# A minibinder for a Beijerinckiaceae head-tail connector protein

The target is a head-tail connector protein from Beijerinckiaceae, or possibly one domain of it.

Target sequence: MTDYIDLADLKAHLNIIGNDDDELLNSKISAASEWIDTWILPLDPLLPVPNPLREAVRKLAADFYEHRESSNNEATIETQFDVFILLLPYREFEF

Starting binder: SMGIWIFILSKGEVPDQDDLREFLFENLKKIDPNVIVLAKKIDENLIVVLINTSKKYAKKIVKRTRELLKEVFKNVPYKVLIELQEN

The two are predicted to dock like this:
């Protein structure tokens, strides 16, 4: 289980109607889901993906898509920071 | 580039997030002119900092940041967790 949202969800978020970028959008969903997986505890595969994690993937995949040829790292870093804040309930910290 | 995620747990009230961000930025830009510093206060005792820097400066940035945090939290016990992420 690697994708937290489906293509239709991301296309709706981005207000994309056509199918020309479907493969690219799916690759961005997968990349975002994998990024989030590096930070959180394993999810129960028998339960639906929690809404905060779906929102996190949506935001990050959208940013990957919109900055796919970008040189603006500051905006990307800010998105990663905002997304990570959504992940906090799904992490354990050992100080 | 390298993302440096810093989680700071303090026995006292953590500083204002914008003040901490600016203090760290003004000091760390002397090492990496392109450094990016973000900070978010989670609650009264927990603040999260993200520092983005080039890989070549990452070790120096981490070392300097630990020194700067020691000054910021000089009057209160605190703990720091640092996690690195290549970008």
């Amino acid at each position: 289980m690697t994708d937290y949202i489906d293509l239709a969800d991301l296309k709706a978020h981005l207000n994309i109607i056509g199918n020309d970028d479907d493969e690219l959008l799916n690759s961005k969903i997968s990349a975002a889901s994998e990024w989030i997986d590096t930070w959180i505890l394993p999810l129960d595969p028998l339960l639906p993906v929690p809404n905060p994690l779906r929102e996190a993937v949506r935001k990050l995949a959208a940013d990957f898509y919109e900055h796919r040829e970008s040189s603006n790292n500051e905006a990307t870093i800010e998105t990663q920071f905002d997304v990570f804040i959504l992940l906090l309930p799904y992490r354990e910290f050992e100080f | 580039s390298m993302g440096i995620w810093i989680f700071i747990l303090s026995k006292g009230e953590v500083p204002d997030q914008d003040d901490l961000r600016e203090f760290l930025f003004e000091n760390l830009k002397k090492i990496d002119p392109n450094v990016i510093v973000l900070a978010k206060k989670i609650d009264e005792n927990l603040i999260v900092v993200l520092i983005n820097t080039s890989k070549k400066y990452a070790k120096k940035i981490v070392k300097r940041t630990r020194e700067l945090l020691k000054e910021v939290f000089k009057n209160v016990p605190y703990k720091v967790l640092i996690e690195l992420q290549e970008n």

Every structure and effect described here comes from computational prediction of the interface, not from measurement.

## Round 1: K56->E

K56, in the binder's second helix, has no steady contact with the target. With glutamate there, predicted binding is essentially unchanged, and the starting design remains the template, the best design so far. E56 makes no steady contact either, which probably explains why reversing the charge matters so little.

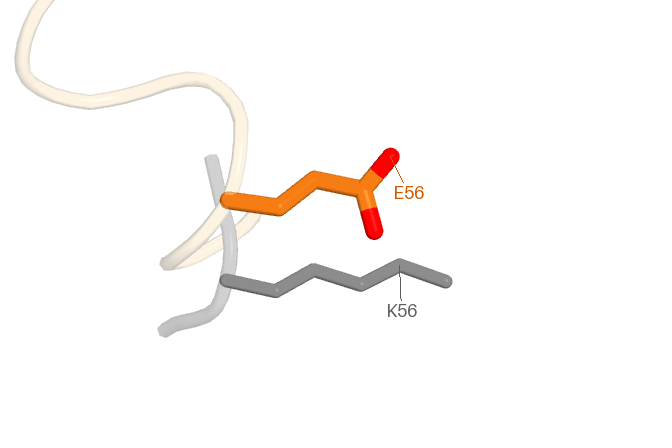
K56->E, with the old side chain gray and the new one orange; target residues, blue in close-ups, are too distant to appear. These views use one predicted model apiece and draw its polar contacts as dashes; the text goes by what most predictions agree on, which may be fewer bonds.

## Round 2: K40->W

On the binder's second strand, K40 lies against target F81 and I85. Tryptophan sharply reduces predicted binding and is discarded. No reliable bound arrangement emerges. Lysine's slender, flexible chain may fit where a rigid double ring cannot.

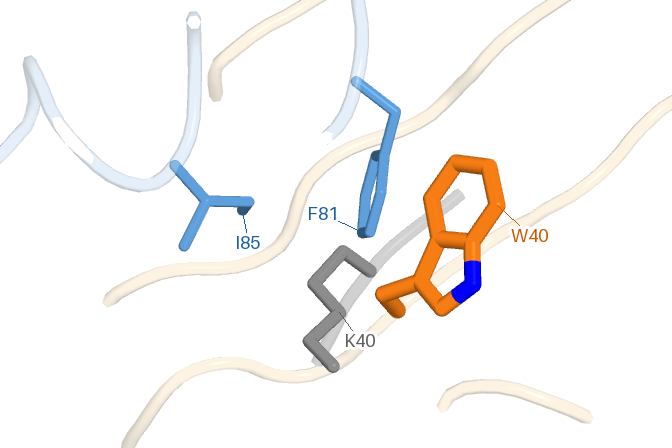
K40->W beside target F81 and I85.

## Round 3: F7->Y

F7, on the binder's first strand, meets target F84, F93 and F95. The tyrosine variant underperforms badly in silico, so the template stands. The binder can no longer be placed with confidence, perhaps because the added hydroxyl crowds the site or is buried without a partner.

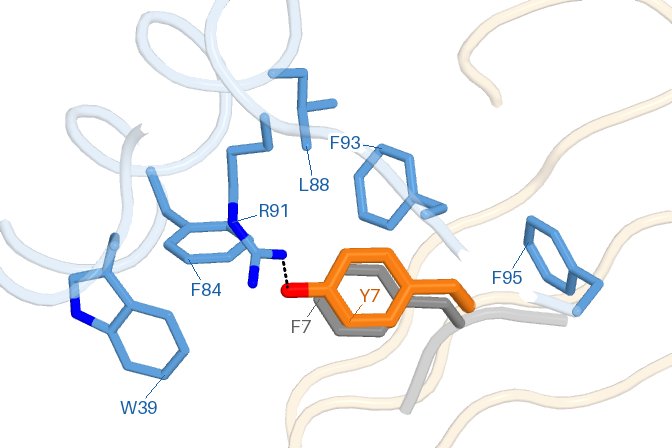
F7->Y among target W39, F84, L88, R91, F93 and F95.

## Round 4: A39->K

Binder A39, on the second strand, only grazes target F81. Predicted binding is greatly reduced with lysine, and alanine stays. The modelled complex is too uncertain to reveal contacts, but a long, charged side chain might disturb the binder's fold or its approach to the target.

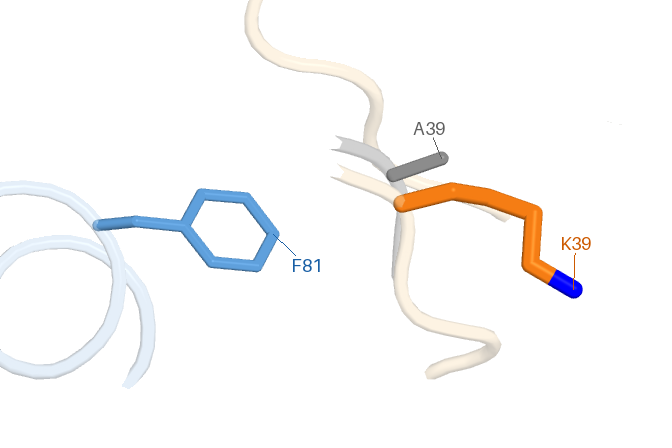
A39->K near target F81.

## Round 5: L9->K

L9, on the binder's first strand, rests against target F95. Lysine improves predicted binding, and this variant becomes the template. K9 keeps the F95 contact, while binder W5 gains one with target W35. Lysine plausibly suits this site because its hydrocarbon stem can cover the ring while its charge complements the target's acidic C-terminal tail.

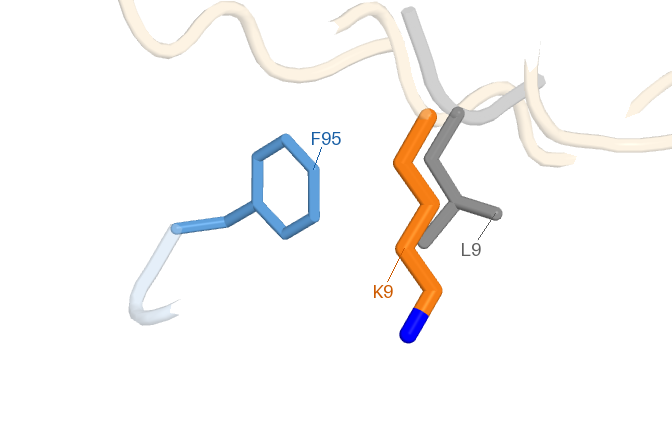
L9->K beside target F95.

## Round 6: L81->I

On the binder's fourth strand, L81 touches target F93 and F95. Isoleucine performs about as well in silico and is not adopted. It meets the same rings, and binder L46 picks up a contact with F95. Either branching pattern apparently provides adequate nonpolar surface.

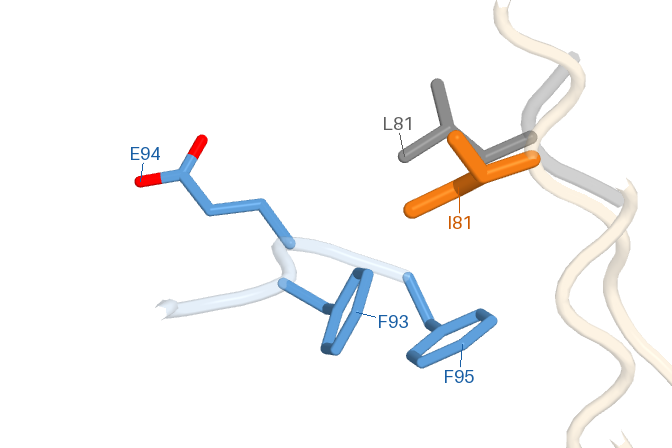
L81->I with target F93, E94 and F95.

## Round 7: L38->A

L38 reaches from the binder's second strand to I77, E78 and F81 on a target helix. Shortening it to alanine causes a large reduction in predicted binding, so leucine is retained. A38 reaches only F81. Elsewhere, binder I36 loses target E74, and binder W5 gains target Q80. A methyl group probably leaves a gap against the helix.

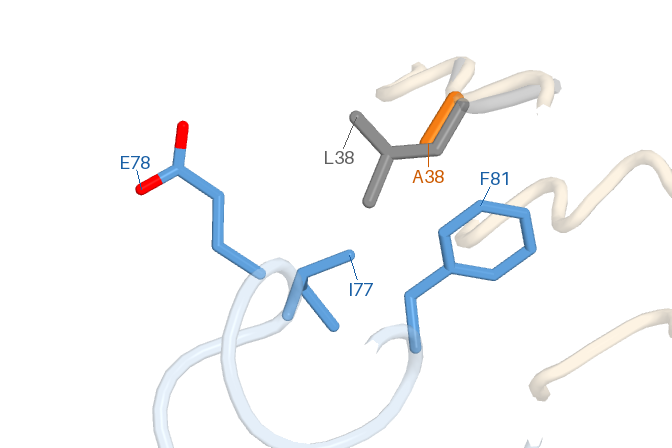
L38->A facing target I77, E78 and F81.

## Round 8: F7->T

Threonine replaces binder F7, the first-strand ring that contacts target F84, F93 and F95. The variant outperforms the template in silico and succeeds it, with K9 carried along. T7 keeps F93 and F95 but gives up F84, which binder V48 now touches; binder W5 gains target Q80. Given the tyrosine result, space here seems limited, and a small residue well suited to strands may let its neighbours settle closer.

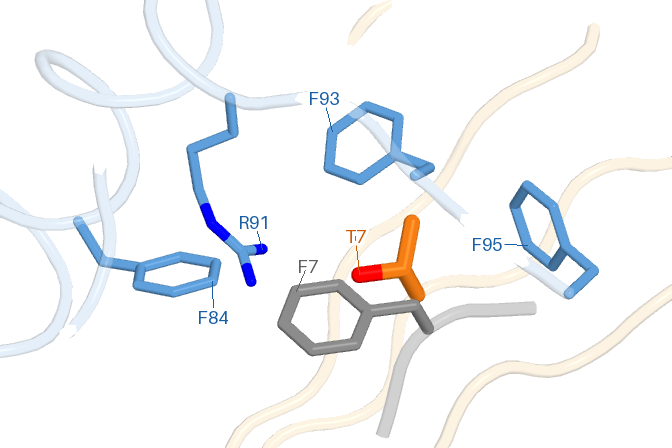
F7->T with target F84, R91, F93 and F95.

## Round 9: L46->Y

L46, on the binder's third strand, lacks a steady target contact. Predicted binding is improved by tyrosine, which joins K9 and T7 in the template.

Y46 itself only brushes target L88, but contacts shift around the target's tail. Binder K9 now lies against F93 and hydrogen-bonds to its backbone, and binder K11 meets F95, while binder T7 and L81 lose F95. The benefit may therefore be indirect, arising from a better seating of the tail.

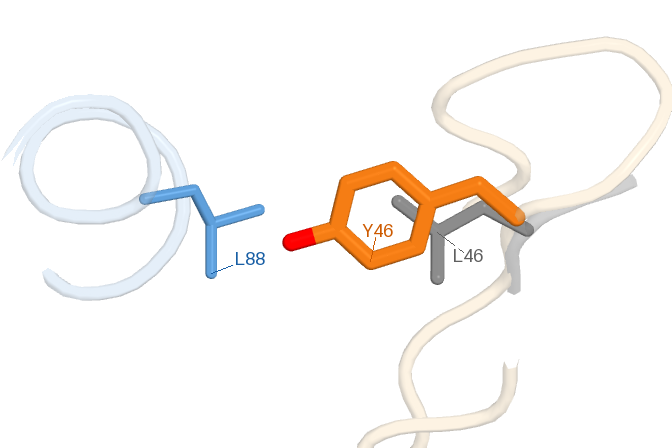
L46->Y near target L88.

## Round 10: W5->F

W5, on the binder's first strand, spans target W35, W39, Q80, F81 and F84. Phenylalanine leaves predicted binding about the same, and the template keeps tryptophan. F5 holds W35, W39 and F84, while binder N87 gains a hydrogen bond to Q80. The smaller ring seems to preserve the packing that matters most.

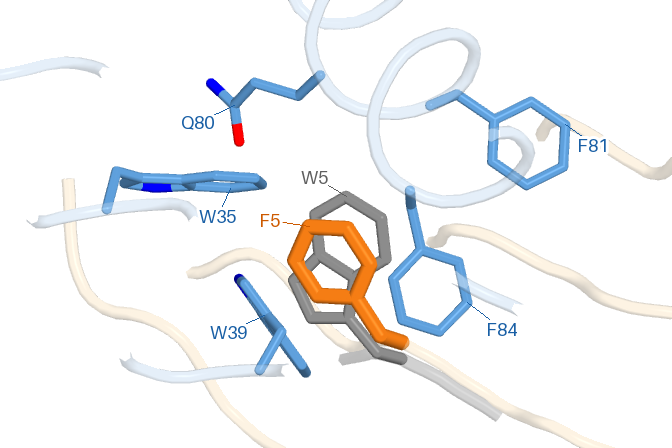
W5->F among target W35, W39, Q80, F81 and F84.

## Round 11: L81->M

In the current template, binder L81 contacts only target F93. Methionine makes no appreciable difference in silico and is not carried forward. It touches the same ring, suggesting, as isoleucine does, that similarly sized hydrophobic residues are interchangeable here.

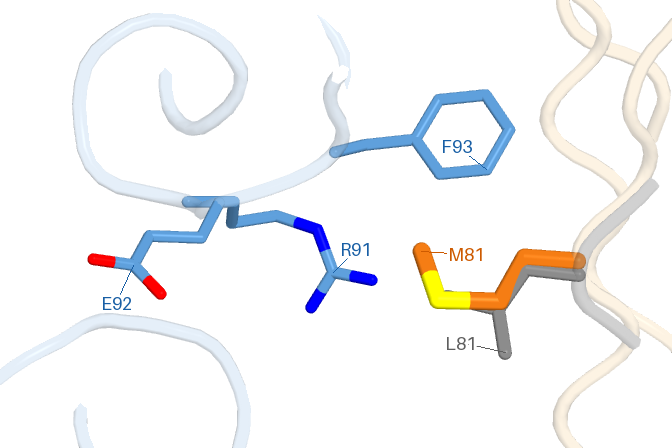
L81->M with target R91, E92 and F93.

## Round 12: W5->L

Leucine takes the place of binder W5, which touches target W35, W39, Q80, F81 and F84. Predicted binding is reduced, so tryptophan stays. L5 retains only W39 and F84. A smaller, branched side chain probably covers this aromatic patch less well than a flat ring.

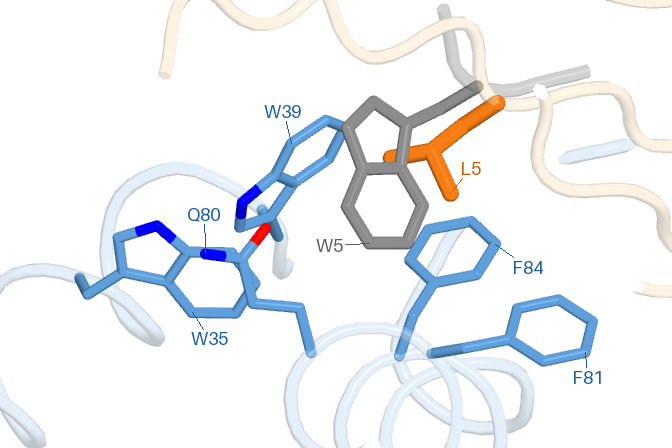
W5->L among target W35, W39, Q80, F81 and F84.

## Round 13: L38->M

This replacement revisits binder L38, set against target I77, E78 and F81. The variant is roughly level with the template in silico and does not displace it. Methionine preserves all these contacts, supporting the inference that alanine simply lacks reach and bulk.

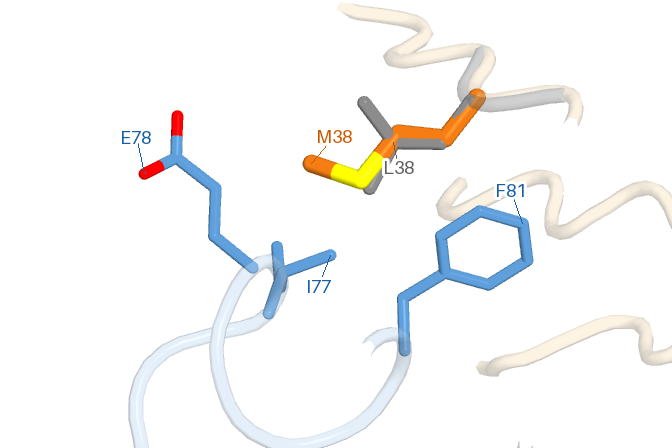
L38->M facing target I77, E78 and F81.

## Round 14: N87->K

N87, the binder's C-terminal residue, makes glancing contact with target E74, I77 and Q80. With lysine, predicted binding is effectively unchanged, and asparagine remains. K87 leans on I77 and hydrogen-bonds to Q80, but the cost of ordering a flexible chain end may offset these gains.

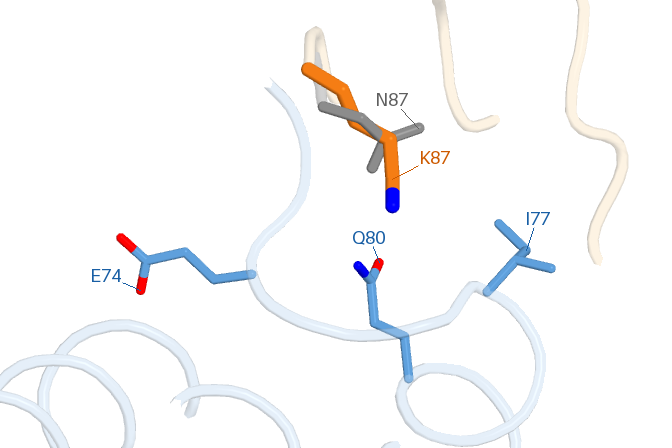
N87->K near target E74, I77 and Q80.

## Round 15: W5->Y

Binder W5, with its contacts to target W35, W39, Q80, F81 and F84, now becomes tyrosine. The two perform comparably in silico, leaving the template as it is. Y5 sits against W39 and F84, and both it and binder N87 hydrogen-bond to Q80. Leucine also touches W39 and F84 yet underperforms, so an aromatic ring, perhaps helped by the bonds to Q80, likely makes the difference.

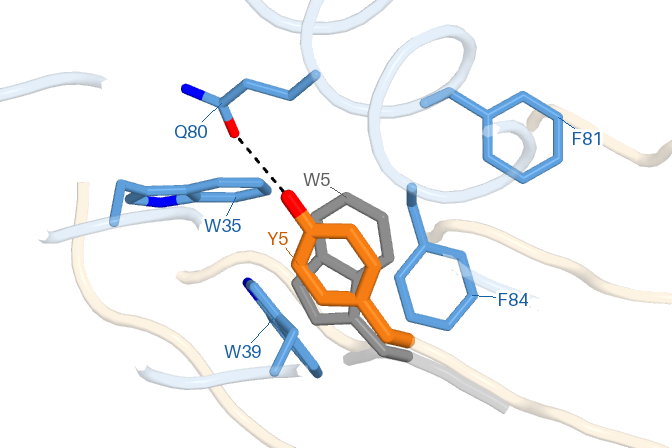
W5->Y among target W35, W39, Q80, F81 and F84.

## Round 16: N52->A

N52, on the binder's third strand, adjoins target I77. Predicted binding holds about steady with alanine, which is not adopted. A52 still touches I77, so the amide group appears dispensable.

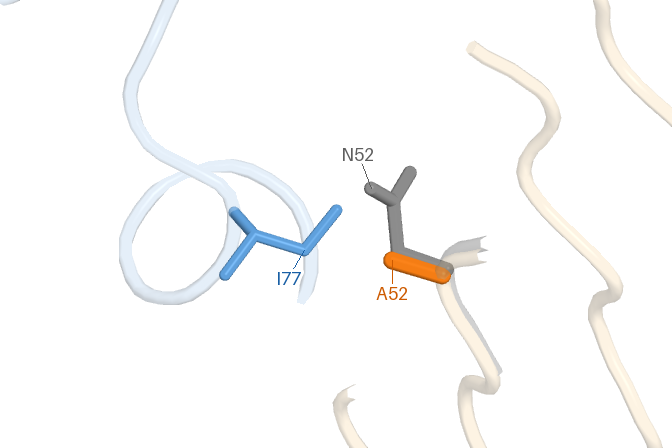
N52->A beside target I77.

## The final design and what the predictions favor

The best design is the template from round 9, carrying F7->T + L9->K + L46->Y. It far outperforms the starting binder in silico, and its interface is predicted with confidence.

Final binder: SMGIWITIKSKGEVPDQDDLREFLFENLKKIDPNVIVLAKKIDENYIVVLINTSKKYAKKIVKRTRELLKEVFKNVPYKVLIELQEN

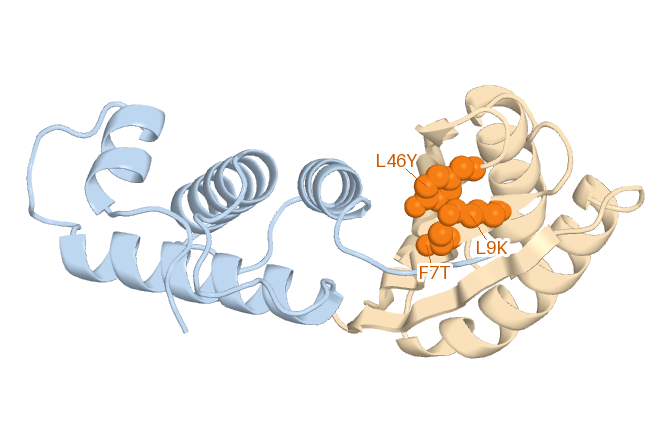
The final complex, with the target pale blue, the binder pale orange and the side chains from F7->T + L9->K + L46->Y as orange spheres.

The predictions favor a sheet that lays nonpolar side chains along the target helix running through I77, F81, I85 and L88. Binder position 38 needs the reach of leucine or methionine, and position 5 prefers an aromatic ring against target W39 and F84. Binder I36, I42, V48 and L50 extend the modelled packing, and binder E83 forms a salt bridge with target R91, although no replacement tests these residues.

Around the target's tail, F93 to F95, the favored binder residues are a small threonine at 7, a lysine at 9 that offers both packing and a backbone hydrogen bond, and a medium-sized hydrophobic residue at 81. Binder K11 and K79 add further modelled contacts there, and tyrosine at 46 appears to help indirectly.

On the binder, the predictions argue against enlarging positions 7, 39 and 40 to tyrosine, lysine and tryptophan respectively, trimming position 38 to alanine, or exchanging the ring at position 5 for leucine.